Interviewer: The target is a putative GNAT family N-acyltransferase from Actinomycetota, possibly a single domain of it.

Target sequence: MVRIVELTAGDTHPLRRSVLRDGTRSDQVVFDGDDESTTFHLGVRDGEALIAISTWMARRYPDLPAIAGYQLRGMAIAPSRRGSGVGAALLDGGIDRCRSQAAEVVWARARIAALGFYERHGFEAKGPEYTDLATGLPHIDIVRHV

Starting minibinder: MDIEELLKKIKESKTLSELIKNFREALNELKNNKKNVSAKELAKLLAEFSKQLAKIKPGPYKIIADEDDLDVRVYGKLPEEVEEILEEVQEVYK

Predicted complex (target, then binder):
């Protein structure tokens, strides 16, 4: 049974490592802000298996400093479960939670390879493409008014 | 050598060659003295490097190192010597 669950920061570490930071040291799976009271982590379980994670932090988008916002970080889906609707469900759940916290904007620093997925879910690309140094992959800011 | 002294050397660089040399030395010192490189310390070194790079060799490129996000973003096409340095930094993330 697939269900959305609230996670601790520690719960996210295995998928952060295996999907986002393949082979990195443990310190690189801990995000600054993981334990702030306004931060929440959502995941998807299939039975007991955790197959997707996301982290949502109260952070204003830099180009919209007067607007309450949440940054989506650390979105990861187990490779065998990509394309199954799990990512969409996780986004919907996180955005609903951000609205309940009075956020007006949700934003992220997204891999270009995932841009199409986010655009289908109401995000718009903002600003120029850049390289994320840690991964070496092209990224772009994405923003959704909620 | 502490991070403030390393930052000072980077800040005082006047040519691209000096900047590259001083940053590489700082990166090596950070790795050797601590066994594990702190993301915040690395972000501080990169922020100062980027600041001096913009003064020494301005161009349509930018490196933003954000201590709060612990993310480093590279815009535009970097000079080859700078790309080599950033490749060395990428190895720290592995």
């Amino acid at each position: 049974m697939v269900r959305i669950v609230e996670l601790t920061a520690g719960d996210t570490h295995p998928l952060r490592r295996s999907v986002l930071r393949d082979g990195t040291r443990s310190d690189q799976v801990v995000f600054d802000g993981d334990d702030e009271s306004t931060t929440f982590h959502l995941g998807v379980r299939d039975g007991e298996a955790l197959i997707a994670i996301s982290t949502w932090m109260a952070r204003r988008y830099p180009d919209l400093p007067a607007i309450a916002g949440y940054q989506l970080r650390g979105m990861a889906i187990a490779p065998s479960r990509r394309g199954s609707g799990v990512g969409a469900a996780l986004l919907d759940g996180g955005i609903d939670r951000c609205r309940s916290q009075a956020a007006e904007v949700v934003w992220a620093r997204a891999r270009i390879a995932a841009l199409g997925f986010y655009e289908r879910h109401g995000f718009e690309a903002k600003g120029p493409e850049y390289t994320d140094l840690a991964t070496g992959l092209p990224h772009i800011d994405i923003v959704r008014h909620v | 050598m502490d991070i403030e002294e390393l930052l000072k050397k980077i800040k005082e660089s006047k040519t691209l060659s000096e900047l590259i040399k001083n940053f590489r030395e700082a990166l090596n010192e950070l790795k050797n003295n601590k066994k594990n490189v702190s993301a915040k310390e690395l972000a501080k070194l990169l922020a100062e490097f980027s600041k001096q790079l913009a003064k020494i060799k301005p161009g349509p490129y930018k490196i933003i190192a954000d201590e709060d996000d612990l993310d480093v973003r590279v815009y535009g096409k970097l000079p080859e010597e700078v790309e080599e340095i950033l490749e060395e930094v990428q190895e720290v993330y592995k």

Designer: All structures and binding outcomes here are predictions, with no affinity measurements behind them.

Interviewer: What does V74L do to the binder?

Designer: Predicted binding is essentially unchanged, so Val74 stays. It sits in the binder's second strand, hydrogen bonding backbone to backbone with target Thr131. Leucine keeps that pairing and adds side-chain contact with Thr131, while binder Tyr93 loses touch with target Leu133.

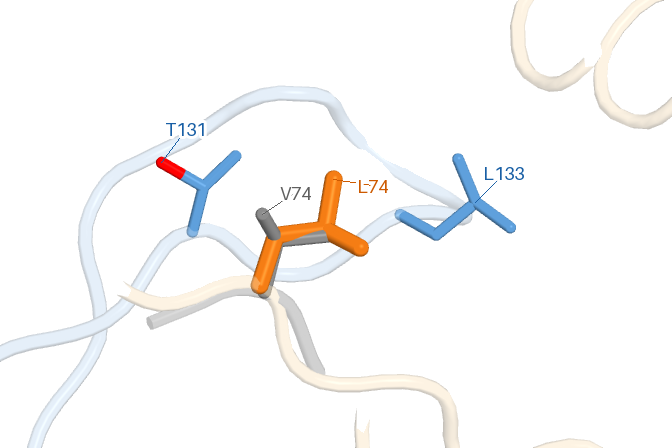
V74L beside target Thr131 and Leu133, with the old side chain gray, the new one orange and target residues blue. Only one of the repeated predictions is pictured each time, with dashes for its possible hydrogen bonds; the discussion ignores those that don't recur across predictions.

Interviewer: And K40I, in the third helix?

Designer: It is predicted to be tolerated, without gain, and is not kept. Isoleucine gives up the lysine's salt bridge to target Asp32 and finds no lasting partner, suggesting that this bridge is dispensable.

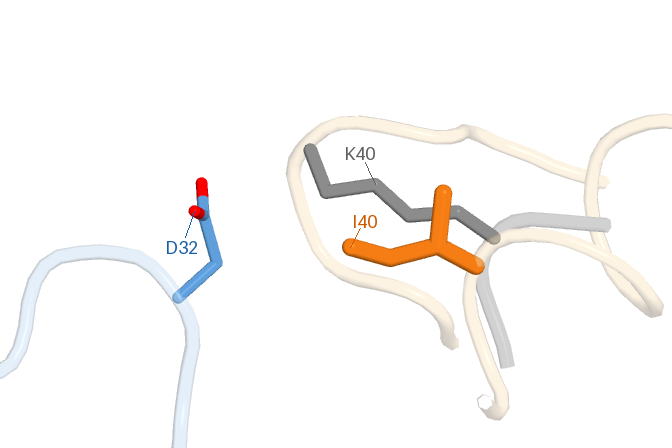
K40I with target Asp32.

Interviewer: What about V74E?

Designer: The modelled interface deteriorates sharply, and no reliable binding arrangement emerges. Since valine and leucine both serve here, a charged side chain may be unwelcome beside the backbone pairing with target Thr131.

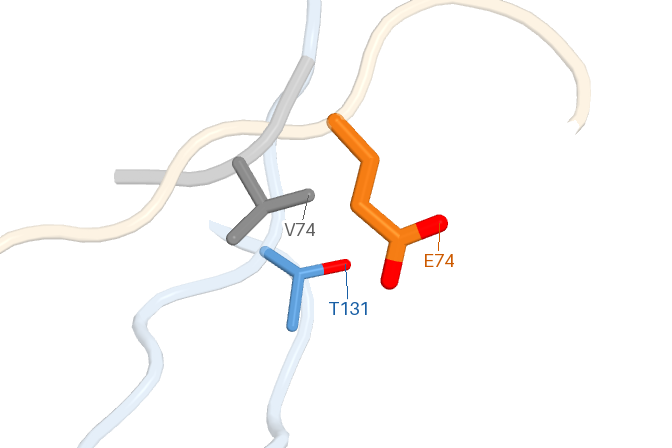
V74E laid onto the parent's pose, with target Thr131.

Interviewer: How does a mutant with V37L, K40S and R73E fare?

Designer: Predicted binding is greatly reduced, and the binder's placement becomes uncertain. Its loop residue Val37 only grazes target Arg25, and Lys40 has already proved replaceable. That casts suspicion on losing binder Arg73, which lies against target Arg109 and Tyr130, though this mutant cannot separate the replacements.

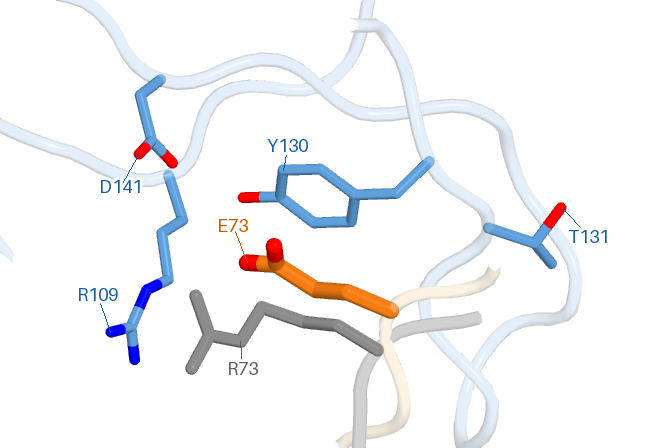
R73E laid onto the parent's pose, with target Arg109, Tyr130, Thr131 and Asp141.

Interviewer: What happens with R73W alone?

Designer: It is predicted to be very damaging, leaving no dependable pose. Removing a positive charge beside target Arg109 might seem helpful, but the site apparently suits arginine's long, flexible, charged side chain better than a bulky ring.

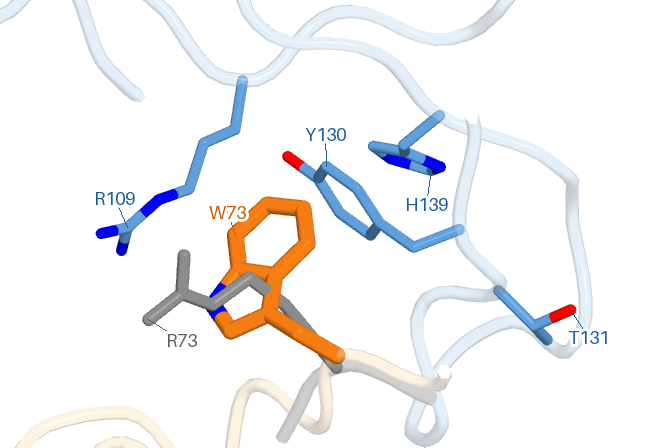
R73W laid onto the parent's pose, with target Arg109, Tyr130, Thr131 and His139.

Interviewer: And V92A, in the fourth helix?

Designer: The modelled interaction gets stronger, and this becomes the parent sequence. Neither valine nor alanine holds a contact with the target, so the effect is presumably indirect. The binder shifts: its Asp66 gains a salt bridge to target Arg109, and its Asp69 meets target Phe31 and the Asp32 backbone. Meanwhile, binder Val89 leaves target Leu133, and binder Tyr93 leaves Ala134 and Leu133.

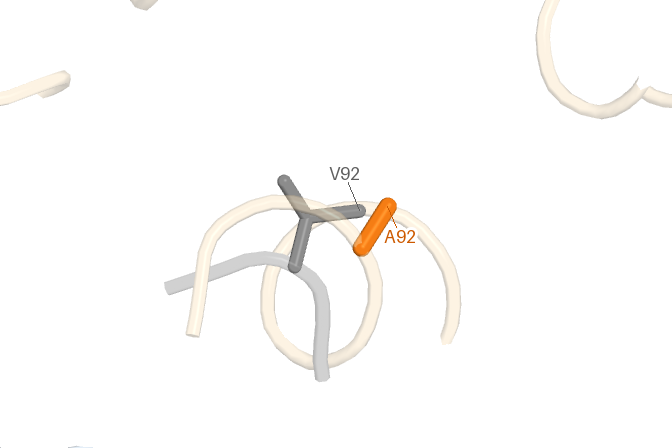
V92A, with the old binder laid onto the new pose and no target residue near enough to draw.

Interviewer: What does Y93R do next door?

Designer: Predicted binding is reduced, so the parent stands. The tyrosine rests against target Gln28, which arginine only brushes, and binder Gln90 loses its packing with target Ala134. The loss of that snug fit may be the cost.

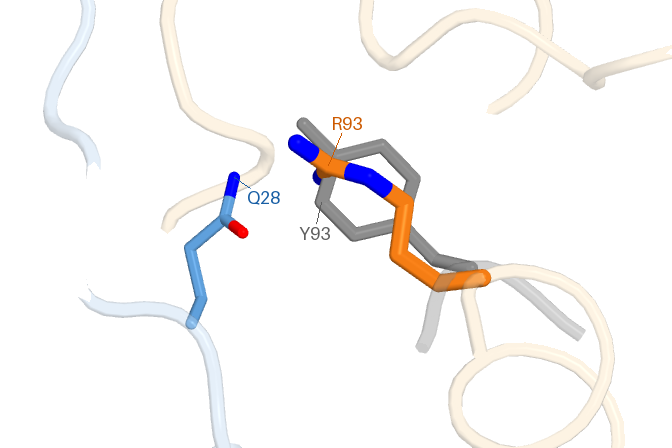
Y93R with target Gln28.

Interviewer: Suppose Y93R comes with D71S and K94Q.

Designer: The modelled interface improves, and all three enter the parent sequence. In the second strand, Ser71 hydrogen bonds to target Arg109 in place of the aspartate's salt bridge, while binder Asp69 now forms a bridge to Arg109 and a hydrogen bond to target Gln71. Binder Asp68 moves away from the like charge of target Asp32 and bonds through its backbone to target Arg59.

At the binder's tip, Lys94 only skims target Arg25 and Asp27, whereas Gln94 bonds to the Arg25 backbone. Binder Arg93 hardly reaches target Leu133 and Ala134. Since Y93R alone is unfavorable, the gain probably comes from its companions or the combination.

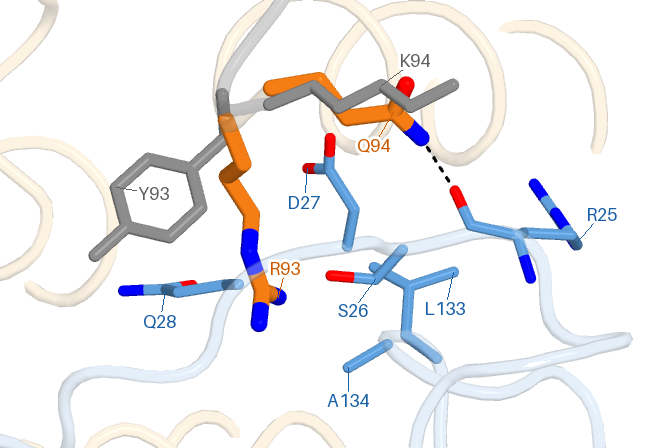
K94Q and Y93R with target Arg25, Ser26, Asp27, Gln28, Leu133 and Ala134.

Interviewer: What about L6F, V72I and Y75F?

Designer: The modelled interaction stays about level, and none is adopted. Position 6, in the first helix, has no stable target contact either way. Binder Ile72 keeps valine's backbone pairing and packing with target Leu133. Binder Phe75 lies against target Pro128 and Tyr130 just as tyrosine does, so the hydroxyl looks unnecessary.

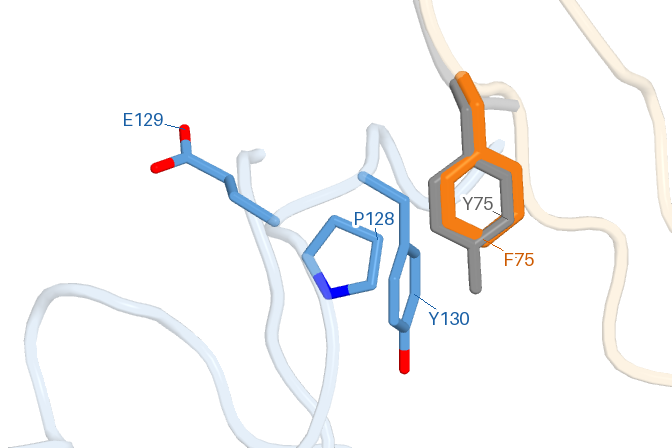
Y75F with target Pro128, Glu129 and Tyr130.

Interviewer: And V72I and Y75F with R93I?

Designer: That combination is predicted to be advantageous and becomes the parent sequence. The strand replacements again preserve their contacts. Unlike the loosely touching arginine, binder Ile93 settles against target Ala134, and its backbone bonds to target Gln28. Binder Val89 returns to target Leu133, and binder Gln90 switches its hydrogen bond from the Ala134 backbone to that of Leu133. Comparison with the previous mutant points to a nonpolar residue at 93 suiting this patch, although L6F also differs between them.

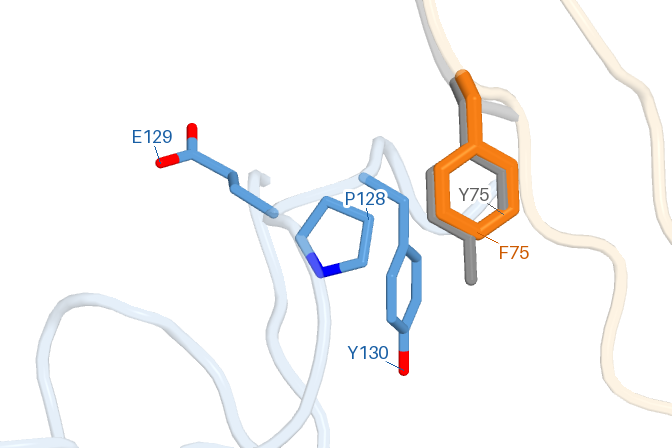
Y75F in this mutant, with target Pro128, Glu129 and Tyr130.

Interviewer: How about D66G, R73L and L86R?

Designer: The modelled interaction gets much weaker, with no trustworthy pose. Each replacement removes a side chain in use. Binder Asp66, in the first strand, bridges to target Arg109; binder Leu86, in the fourth helix, presses on target Leu133; and binder Arg73 now has a salt bridge to target Asp141 besides its packing. Any of these losses could matter.

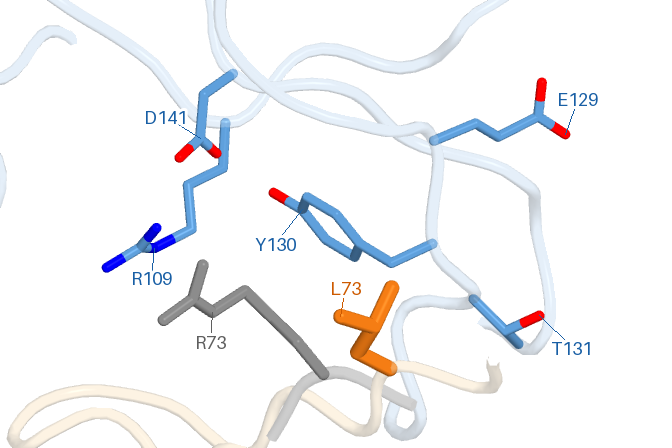
R73L laid onto the parent's pose, with target Arg109, Glu129, Tyr130, Thr131 and Asp141.

Interviewer: What follows from N36H, I72E and Q94L?

Designer: Predicted binding falls steeply. Binder Glu72 keeps the contacts with target Leu133, but sets a charge against that hydrophobic side chain, a plausible penalty. Binder His36 meets target Arg25 where asparagine only grazed Asp27, and position 94 touches the target lightly before and after. Binder Asp66 loses target Arg109, and binder Asp68 and Asp69 lose target Arg59.

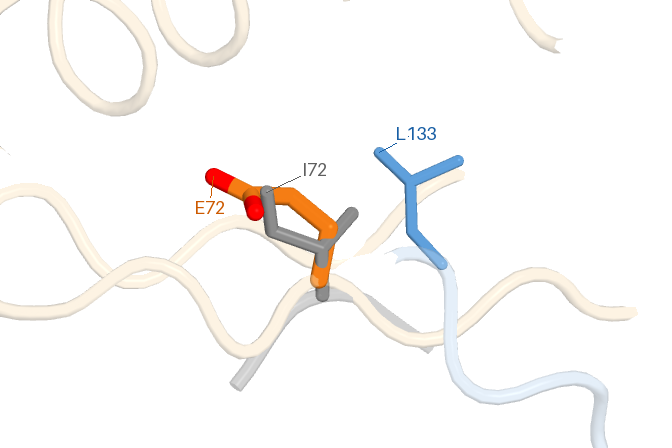
I72E with target Leu133.

Interviewer: And R73E by itself?

Designer: It is predicted to be severely damaging, and no convincing complex forms. Glutamate might be expected to attract target Arg109, but it gives up the bridge to target Asp141 and could repel that residue. With tryptophan also failing, arginine's shape and charge together seem to be what fits.

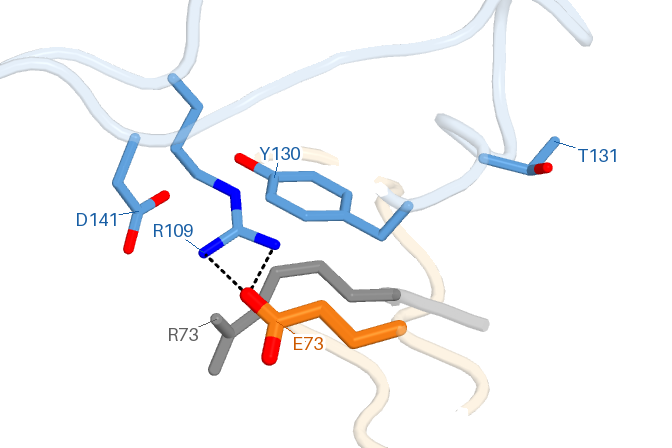
R73E with target Arg109, Tyr130, Thr131 and Asp141.

Interviewer: What do F75K, I93H and Q94I give?

Designer: The modelled interface deteriorates badly, with the binder's position left unresolved. Lysine removes the ring lying on target Pro128 and Tyr130, and histidine puts a more polar group where isoleucine meets target Ala134. Binder Gln94 has little contact to lose. The first two are likelier causes, but neither is isolated.

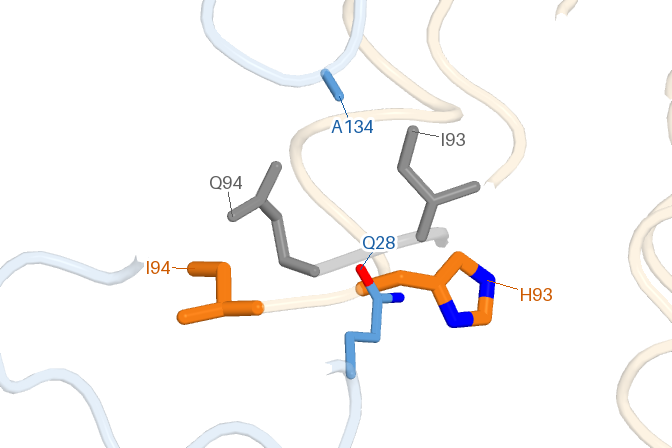
I93H and Q94I laid onto the parent's pose, with target Gln28 and Ala134.

Interviewer: And N36V, S71K and Q94E?

Designer: Here predicted binding is far lower. Binder Val36 skims target Asp27 as before, and binder Glu94 comes to rest on target Arg25. Binder Lys71 gains a salt bridge to target Asp132, but replaces serine's hydrogen bond to target Arg109 with a positive side chain pressed against it, which may be unfavorable. Binder Lys40 also loses target Asp32, and binder Asp69 loses target Arg59 and Gln71.

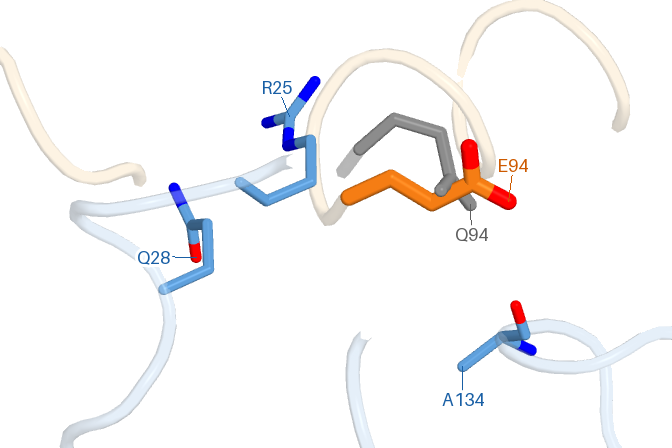
Q94E with target Arg25, Gln28 and Ala134.

Interviewer: What does I72D do?

Designer: The modelled interaction weakens greatly. As with glutamate, the contacts with target Leu133 survive, and binder Asp69 gains a bridge to target Arg73, but the links from binder Asp66, Asp68 and Asp69 to target Arg109 or Arg59 seen lost with glutamate go again. This single replacement supports the inference that an acid beside Leu133 unsettles the wider interface.

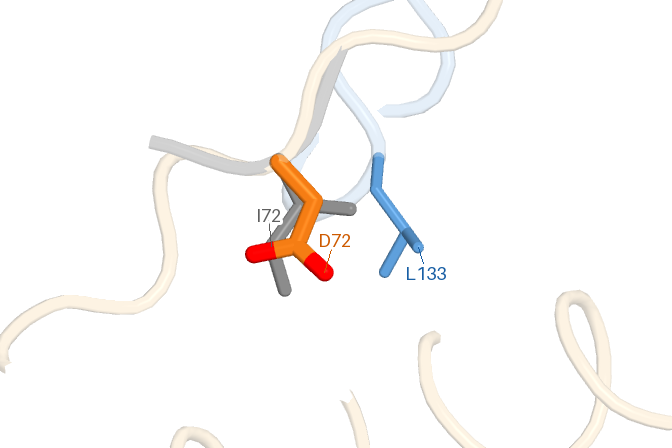
I72D with target Leu133.

Interviewer: Which design comes out best overall?

Designer: The one carrying D71S, V72I, Y75F, V92A, Y93I and K94Q. Its interface is confidently modelled, and its predicted binding is far better than the starting design's.

Final sequence: MDIEELLKKIKESKTLSELIKNFREALNELKNNKKNVSAKELAKLLAEFSKQLAKIKPGPYKIIADEDDLSIRVFGKLPEEVEEILEEVQEAIQ

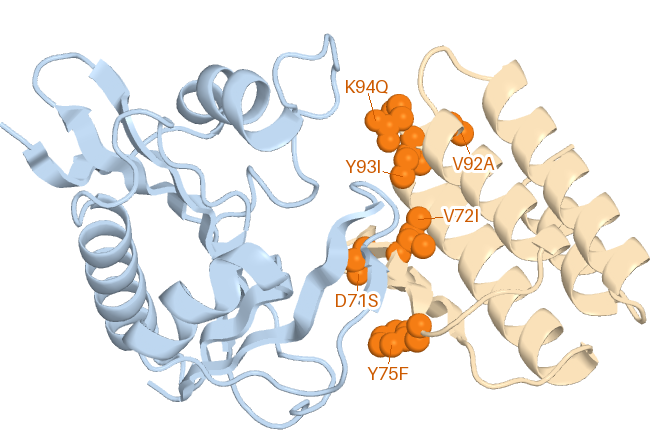
The final complex, with the target pale blue, the binder pale orange and side chains that differ from the start as orange spheres.

Interviewer: So what does this target want from a binder?

Designer: The predictions favor a strand that pairs with the backbone of target Thr131 and Leu133, carrying nonpolar side chains at binder positions 72 and 74, arginine at 73 for target Tyr130 and Asp141, and an aromatic ring at 75 for target Pro128 and Tyr130. Alongside it, binder Leu86, Val89, Gln90 and Ile93 cover target Leu133 and Ala134, and a small alanine is preferred at 92. Target Arg109 is best met by acids at binder 66 and 69, with serine at 71, while the binder's Lys40 bridge appears optional.

The predictions argue against acids at binder 72 or 74 and against replacing its Arg73. Lysine at 71 or 75 also looks risky, though it appears only in combination with other replacements.